Stepwise computational redesign of a 64-residue minibinder against a Treponema RelE toxin

The target is the addiction module toxin RelE from Treponema; the sequence shown may be one domain of the protein. Toxins of the RelE family typically cut messenger RNA on the ribosome and are held in check by a partner antitoxin.

Target sequence: MAKKREFHEDEFEKIRLIPEAAEEYKKLDGSIKIEVDKKLAKLDKNPFLGFPLGNKANMDLTGFYKLYACGKSVRIVYRLLTPEKVEIIEVWGIGKRENMEAYKDVDDRKN

The site combines a greasy ridge with a positively charged rim. The ridge is a loop running from Asn46 to Gly54, with Phe48, Leu49, Phe51, Pro52 and Leu53 along it. Strand residues Tyr65 to Tyr68 and Tyr78 lie beside it, Pro83 to Lys85 form a second loop, and the helix lysines Lys39, Lys42 and Lys45 supply the charge.

The binder is a minibinder of 64 residues, and it meets the site mainly through its first and third helices.

Starting sequence: MSEEEIAKAMQVYYKELEKAMKAGDDKEVARVVKKMIKLAKSSEDAKEMAEMLKDYLKDLLDNQ

Backbone model:
Amino acid sequence: MAKKREFHEDEFEKIRLIPEAAEEYKKLDGSIKIEVDKKLAKLDKNPFLGFPLGNKANMDLTGFYKLYACGKSVRIVYRLLTPEKVEIIEVWGIGKRENMEAYKDVDDRKN
Amino acid sequence: MSEEEIAKAMQVYYKELEKAMKAGDDKEVARVVKKMIKLAKSSEDAKEMAEMLKDYLKDLLDNQ
Repeated sequence: MAKKREFHEDEFEKIRLIPEAAEEYKKLDGSIKIEVDKKLAKLDKNPFLGFPLGNKANMDLTGFYKLYACGKSVRIVYRLLTPEKVEIIEVWGIGKRENMEAYKDVDDRKN
Repeated sequence: MSEEEIAKAMQVYYKELEKAMKAGDDKEVARVVKKMIKLAKSSEDAKEMAEMLKDYLKDLLDNQ
């Protein structure tokens, strides 16, 4: 029985997944979910571990950040709410790093 | 420095970096990124960020 691991948001102080990112999480293999959870736990404790994104081609991703899991094979895209006192870390995307549409997907989700 | 102090200092650098990127001020971007690299090296949790910042800085300087 390959039990689908669920995201346990209540185990995190600040981490929240938007519905689209929650769906992406559900599609990940269980071993990848474990590595993503480990990285999100570190981010929950220190919100400033990711790289700030900016303009990419025709997309303004200012205010968003990226972090990698599973070495560098999985990308987590998130933003920080109330940046001065980071109260919420809102995850907007989780997917394979080589998927260049992931940035476009996050940008589209802004609307 | 404690991890909490590192995080607070990094938060200030994040603000400076975003402002410099928005302004297109590549000299200021490079300056801030160099400071962020130095700070990130003092934190085991920030090693990946330090490597991403180093790669970014190299690309920035190669394109001047």

In the starting model, helix 1 of the binder places Met10, Gln11, Tyr14 and Leu17 along target residues Phe48, Pro52 and Pro83. Helix 3 places Met49, Met52, Leu53 and Tyr56 around target Leu49, Gly50 and Phe51, while Glu48 pairs with Lys39. Every structure and every verdict below is computed; nothing has been measured in the laboratory. Each step alters the current template, meaning the best-ranked design so far.

1. The first step puts histidine in place of Tyr14, in the middle of the binder's helix 1. The tyrosine packs on target Phe48, Pro52 and Tyr65, and its side chain hydrogen-bonds to the backbone of Phe48 and Gly50. The replacement is predicted to be neutral, and the starting design remains the template. Histidine keeps all of these modelled contacts, probably because it too is an aromatic ring with polar atoms.

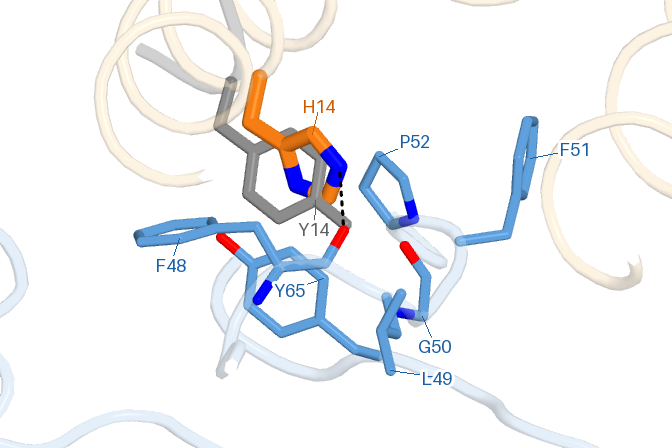
Histidine in place of Tyr14 on the binder, with the old side chain in gray, the new one in orange, and target residues including Phe48, Gly50, Pro52 and Tyr65 in blue. Only one of the repeated predictions is pictured each time, with dashes for its possible hydrogen bonds; the text goes by what most predictions agree on, which may be fewer bonds.

2. Next, isoleucine takes the place of Lys15, the neighbouring residue on helix 1. The lysine has no steady contact with the target. This replacement is predicted to be advantageous by a plain margin, and the design carrying Ile15 becomes the template. The new side chain packs on target Pro83 and Glu84. A likely reason is that a greasy side chain gains more than a charged one from lying against a proline.

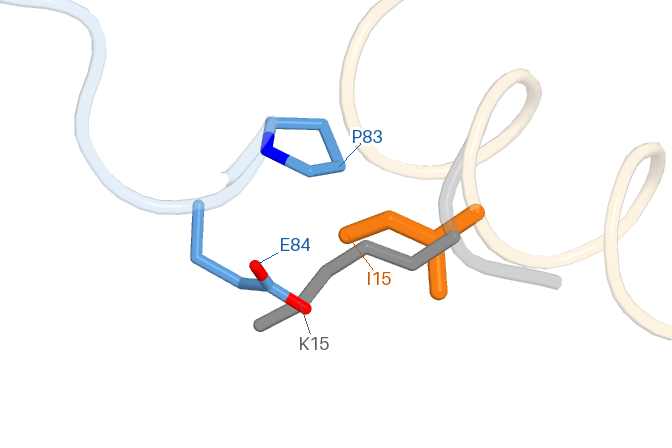
Isoleucine in place of Lys15 on the binder, shown with target residues Pro83 and Glu84.

3. Three replacements are made together here: glutamine in place of Glu18 on helix 1, methionine in place of Asp45 in the loop before helix 3, and aspartate in place of Glu48 on helix 3. In the template, Glu18 hydrogen-bonds to and packs on target Tyr65, Asp45 forms a salt bridge with Lys42 and also touches Leu49, and Glu48 forms a salt bridge with Lys39. The triple variant underperforms in silico by a wide margin, so the template stands. Its modelled placement is too uncertain for new contacts to be read. The loss of negative charge facing the target's lysines may contribute, but the three changes cannot be separated.

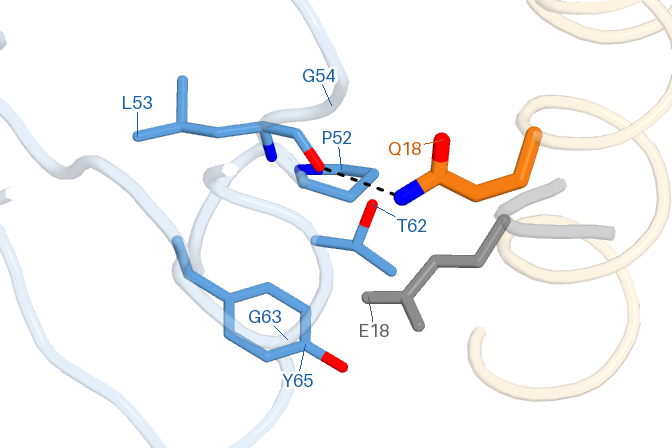
Glutamine in place of Glu18 on the binder, shown with target residues including Pro52, Thr62 and Tyr65.

4. Another triple change follows, all on helix 1: alanine in place of Met10, arginine in place of Tyr14, and methionine in place of Leu17. Met10 packs on target Phe48, Leu17 packs on Pro52, and Tyr14 combines packing on Phe48 and Tyr65 with its hydrogen bonds to the backbone of Phe48 and Gly50. Together the replacements are predicted to be severely damaging, and the template is kept. Again the model gives no dependable view of the new side chains. One plausible inference is that the helix loses too much greasy and aromatic surface at once, though no single change can be blamed.

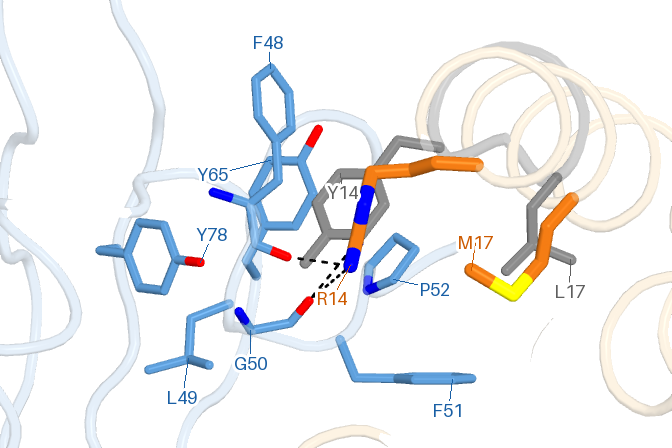
Arginine in place of Tyr14 and methionine in place of Leu17 on the binder, shown with target residues including Phe48, Pro52, Tyr65 and Tyr78.

5. Valine now replaces Ile15, the residue introduced at the second step, which packs on target Pro83 and Glu84. The change is tolerated, with no real difference predicted, and the template keeps its isoleucine. Valine touches the same two residues. The position seems to ask for a greasy side chain without being strict about its exact size.

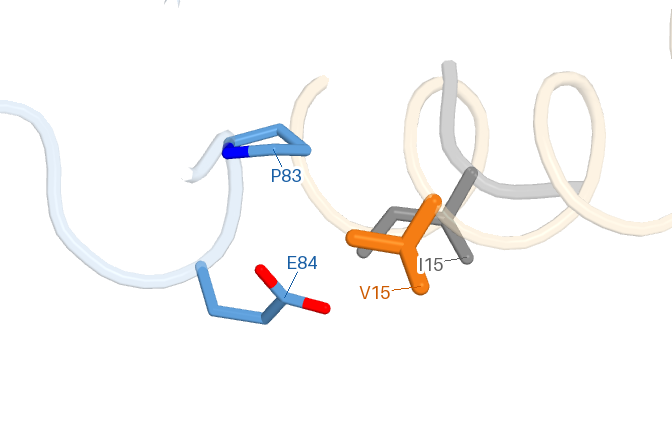
Valine in place of Ile15 on the binder, shown with target residues Pro83 and Glu84.

6. Arginine is placed at position 21, near the end of helix 1, where Met21 makes only marginal contact with target Pro52. The variant outperforms the template in silico by a wide margin and replaces it. The arginine side chain hydrogen-bonds to the backbone of Pro52, and the binder's Tyr14 regains packing on that same proline. In exchange, Glu18 loses its hydrogen bond to target Tyr65. The gain probably reflects a long polar side chain reaching backbone that methionine cannot hydrogen-bond in this way.

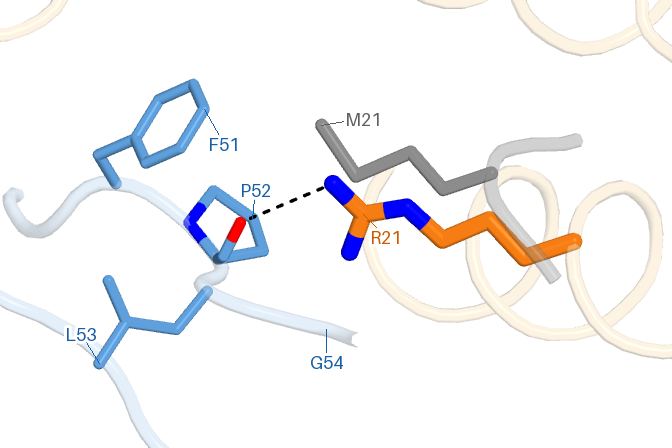
Arginine in place of Met21 on the binder, shown with target residues Phe51, Pro52, Leu53 and Gly54.

7. On helix 3, lysine is tried in place of Met52, which packs on target Phe51, Lys66 and Tyr68. The replacement is predicted to be strongly deleterious, leaving the template unchanged. Lysine still lies against Phe51 and Tyr68, but its positive charge now sits close to that of Lys66. The salt bridge between the binder's Glu48 and target Lys39 also disappears. Repulsion between like charges is the simplest explanation.

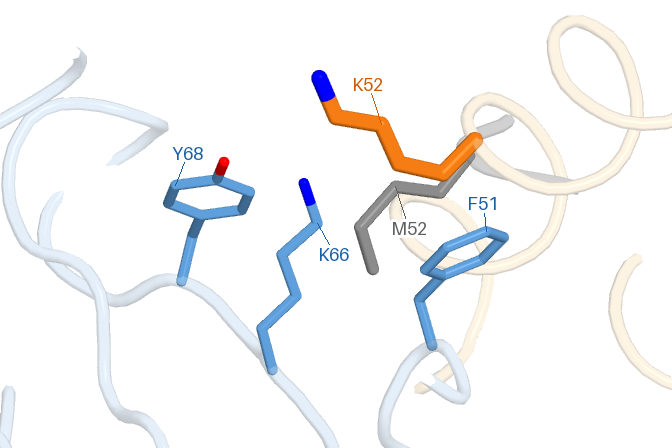
Lysine in place of Met52 on the binder, shown with target residues Phe51, Lys66 and Tyr68.

8. Position 21 is revisited with leucine in place of Arg21, whose side chain hydrogen-bonds to the backbone of target Pro52. Leucine is predicted to be far inferior to arginine here, and the template retains Arg21. The new side chain finds no steady contact, and the binder's Tyr14 loses its packing on Pro52. This suggests that the polar reach of arginine matters at this position, and that greasiness does not replace it.

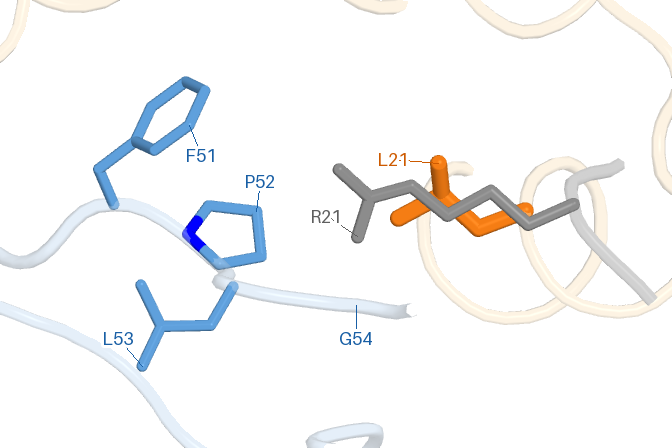
Leucine in place of Arg21 on the binder, shown with target residues Phe51, Pro52, Leu53 and Gly54.

9. Phenylalanine in place of Tyr14 removes just one hydroxyl group. In the current template the tyrosine packs on target Phe48, Pro52, Tyr65 and Leu80 and hydrogen-bonds to the backbone of Phe48 and Gly50. Small as it is, the change is predicted to be heavily damaging, and it is not carried forward. Phenylalanine keeps the packing on Phe48, Pro52 and Tyr65 but makes neither hydrogen bond. The binder's Asp45 also loses its salt bridge with target Lys42. Set beside the tolerated histidine, the result suggests that this position needs polarity as well as a ring.

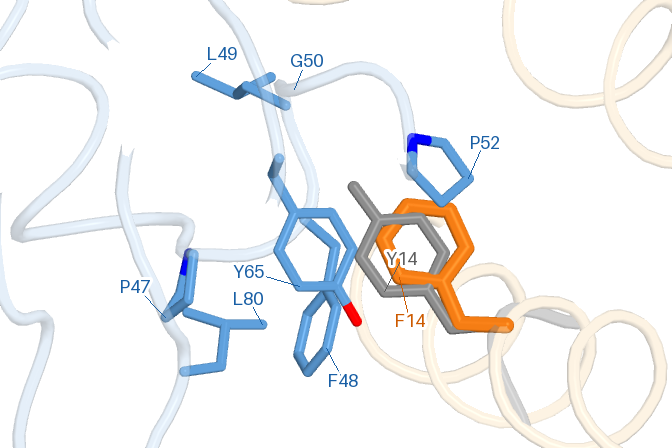
Phenylalanine in place of Tyr14 on the binder, shown with target residues including Phe48, Gly50, Pro52, Tyr65 and Leu80.

10. Valine replaces Gln11, a helix 1 residue that packs on target Phe48 and hydrogen-bonds through its side chain to the backbone of Pro83 and Glu84. The variant falls far below the template in the predictions and is set aside. Valine still touches Phe48, but both hydrogen bonds are gone. Leaving that backbone without its polar partner is the probable cost.

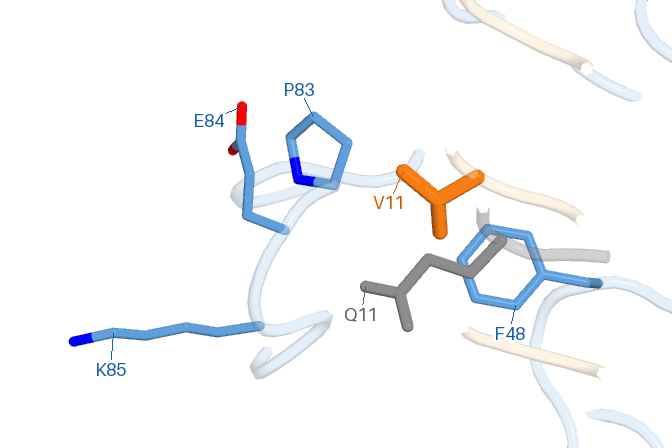
Valine in place of Gln11 on the binder, shown with target residues Phe48, Pro83, Glu84 and Lys85.

11. This step combines phenylalanine in place of Leu17, glutamine in place of Arg21 and tyrosine in place of Glu48. Leu17 packs on target Pro52, Arg21 hydrogen-bonds to the backbone of Pro52, and Glu48 pairs with Lys39. The combination is predicted to be deleterious by a wide margin, and the template holds. Phe17 still packs on Pro52, Gln21 shifts to Gly54 and the backbone of Asn55, and Tyr48 lies on Gly71 and Lys72. Lost charge at positions 21 and 48 may play a part, but the contacts do not show which replacement does the harm.

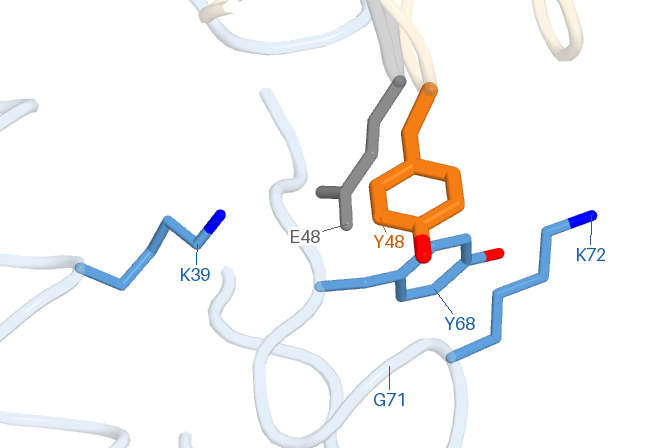
Tyrosine in place of Glu48 on the binder, shown with target residues Lys39, Tyr68, Gly71 and Lys72.

12. Leucine is substituted for the binder's Met49 on helix 3, which packs on target Leu49 and Gly50. It is predicted to be beneficial by a plain margin, and the design with Leu49 on the binder is the new template. The new side chain packs on target Leu49 and Phe51, and Arg21 adds a hydrogen bond to the backbone of target Leu53. Some packing on Leu80 and Glu84 is lost elsewhere. A compact, branched greasy side chain may simply suit this greasy patch better.

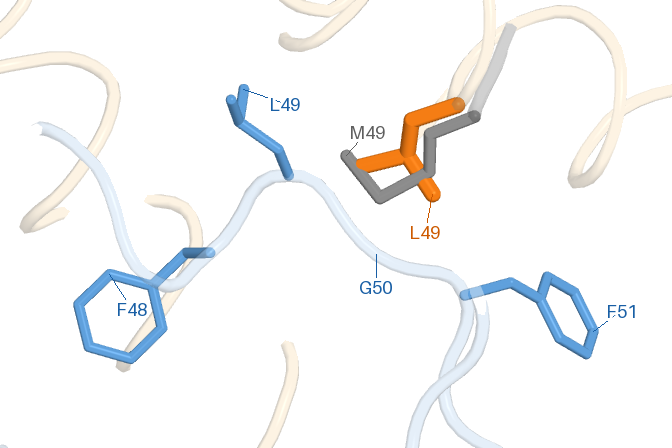
Leucine in place of Met49 on the binder, shown with target residues Phe48, Leu49, Gly50 and Phe51.

13. Near the start of helix 1, isoleucine replaces Ala7, which only grazes target Asn46 and Phe48. The predicted effect is neutral, so the template does not change. Isoleucine does pack on both residues, but Arg21 loses its hydrogen bond to the backbone of target Leu53 and the binder's Met36 no longer packs on Pro52. Gains and losses may roughly cancel.

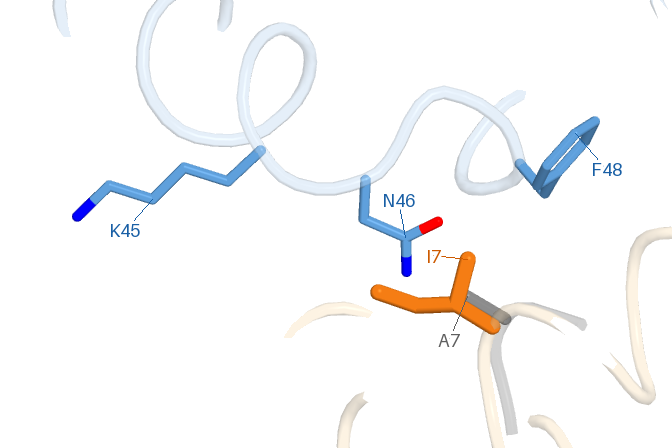
Isoleucine in place of Ala7 on the binder, shown with target residues Lys45, Asn46 and Phe48.

14. In the loop, threonine stands in for Asp45, which forms a salt bridge with target Lys42 and packs on target Leu49. The exchange is tolerated, ranking level with the template, which is retained. Threonine makes only slight contact with Asn46 and Leu49. The contacts alone would suggest a loss; perhaps this salt bridge contributes little to the predicted binding.

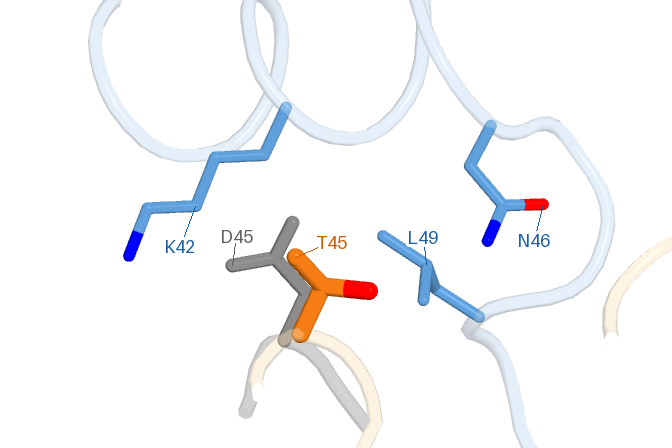
Threonine in place of Asp45 on the binder, shown with target residues Lys42, Asn46 and Leu49.

15. Isoleucine is next tested in place of Glu48, the helix 3 residue paired with target Lys39. No meaningful change is predicted, and the glutamate stays in the template. Ile48 packs on target Tyr68 and Lys72, and the binder's Glu51 picks up a salt bridge with Lys72, while Arg21 loses its hydrogen bond to the backbone of Leu53. New packing may offset the lost charge pair.

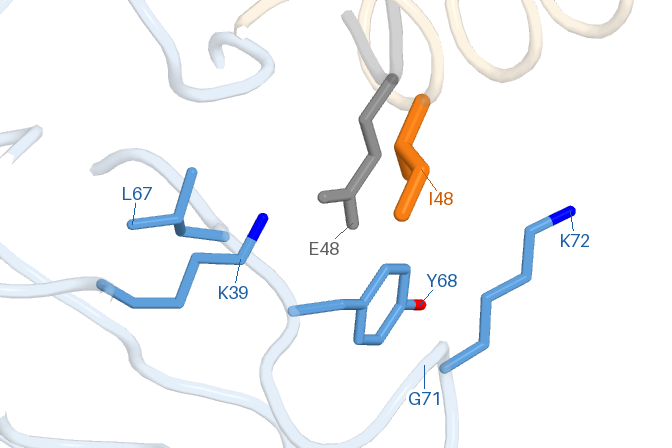
Isoleucine in place of Glu48 on the binder, shown with target residues including Lys39, Tyr68, Gly71 and Lys72.

16. Three replacements are combined: isoleucine in place of Ala7, serine in place of Ala46 in the loop, and glutamine in place of Glu48. Ala7 grazes target Asn46 and Phe48, Ala46 is close only to target Leu49, and Glu48 holds its salt bridge with Lys39. The trio outperforms the template in silico by a plain margin and becomes the template itself. Ile7 packs on Asn46 and Phe48, Ser46 changes little, and Gln48 packs on Tyr68 and hydrogen-bonds to its backbone. That added hydrogen bond may help, but since Ile7 alone is neutral and the other two are not tested singly, the credit stays shared.

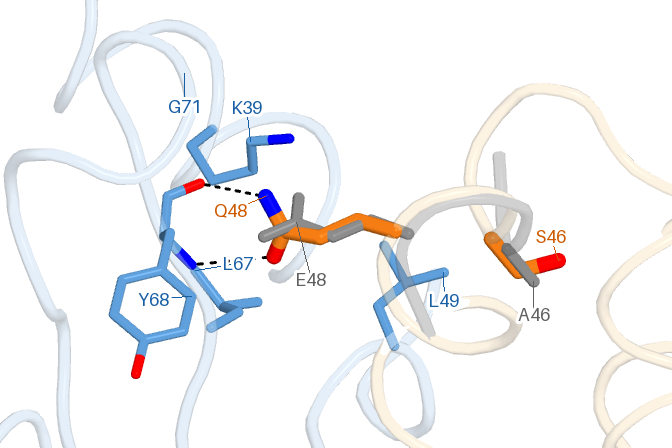
Glutamine in place of Glu48 and serine in place of Ala46 on the binder, shown with target residues including Lys39, Leu49 and Tyr68.

17. Isoleucine is tried in place of Arg21, which packs on target Pro52 and hydrogen-bonds to its backbone. The variant plainly underperforms in silico, and the template survives. Ile21 has no steady contact, and the binder's Tyr14 and Leu17 both lose their packing on Pro52. As with leucine, a greasy side chain apparently cannot supply the polar contact that arginine makes.

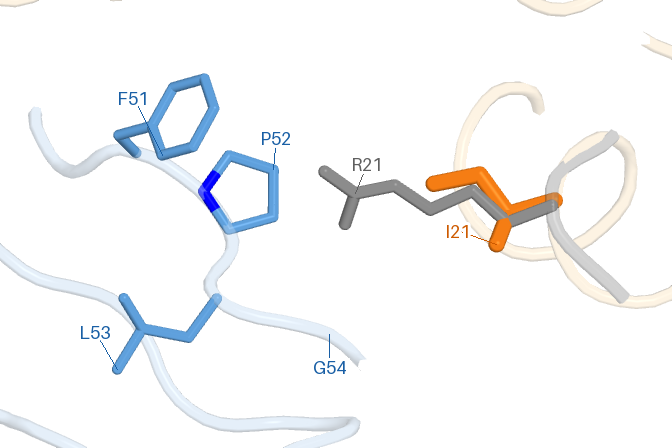
Isoleucine in place of Arg21 on the binder, shown with target residues Phe51, Pro52, Leu53 and Gly54.

The best design overall is therefore the template from step 16. It differs from the starting design by Ile7, Ile15, Arg21, Ser46, Gln48 and Leu49, and it is predicted to be better by a wide margin, with a confidently modelled interface.

Final sequence: MSEEEIIKAMQVYYIELEKARKAGDDKEVARVVKKMIKLAKSSEDSKQLAEMLKDYLKDLLDNQ

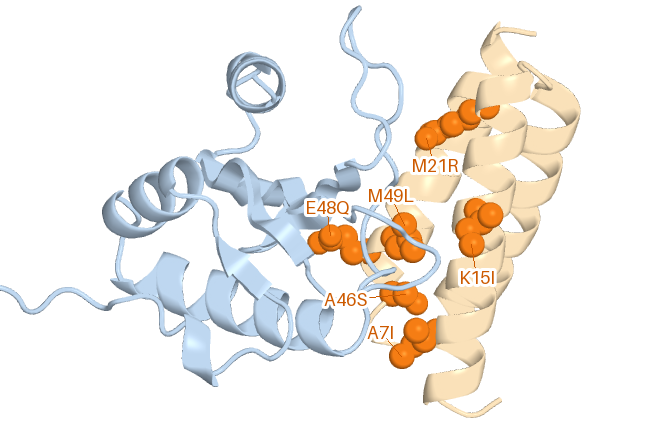
The whole final complex, with the target in pale blue, the binder in pale orange, and the side chains that differ from the starting design as orange spheres.

What this target wants from a binder, so far as the predictions go, is greasy packing along the Phe48 to Leu53 ridge, joined to side chains that hydrogen-bond to exposed backbone. On helix 1, position 14 favors an aromatic ring that also carries polar atoms: tyrosine and histidine rank alike, while phenylalanine falls far behind. Position 11 favors glutamine, which serves the backbone of Pro83 and Glu84, over valine. Position 21 favors arginine at the backbone of Pro52; methionine, leucine and isoleucine all rank lower, and glutamine appears only in a poor combination. Position 15 favors a greasy side chain against Pro83, with isoleucine and valine equivalent. Met10 and Leu17 supply packing on Phe48 and Pro52, but they are altered only in combinations, so their individual weight is unknown.

On helix 3, position 49 favors leucine over methionine, and position 52 favors an uncharged, greasy side chain, since lysine there comes near target Lys66. Leu53 and Tyr56 pack on Phe51 throughout and are never varied. Position 48 is more permissive: glutamate and isoleucine rank alike, and glutamine belongs to a successful trio. The loop salt bridge from Asp45 to Lys42 looks dispensable, as threonine matches it. The predictions therefore advise against trading a side chain that hydrogen-bonds to the target's backbone for a purely greasy one, and against placing positive charge beside the target's lysines. They also counsel caution in reading combined changes, where a gain or a loss belongs to the group until each member is tested alone.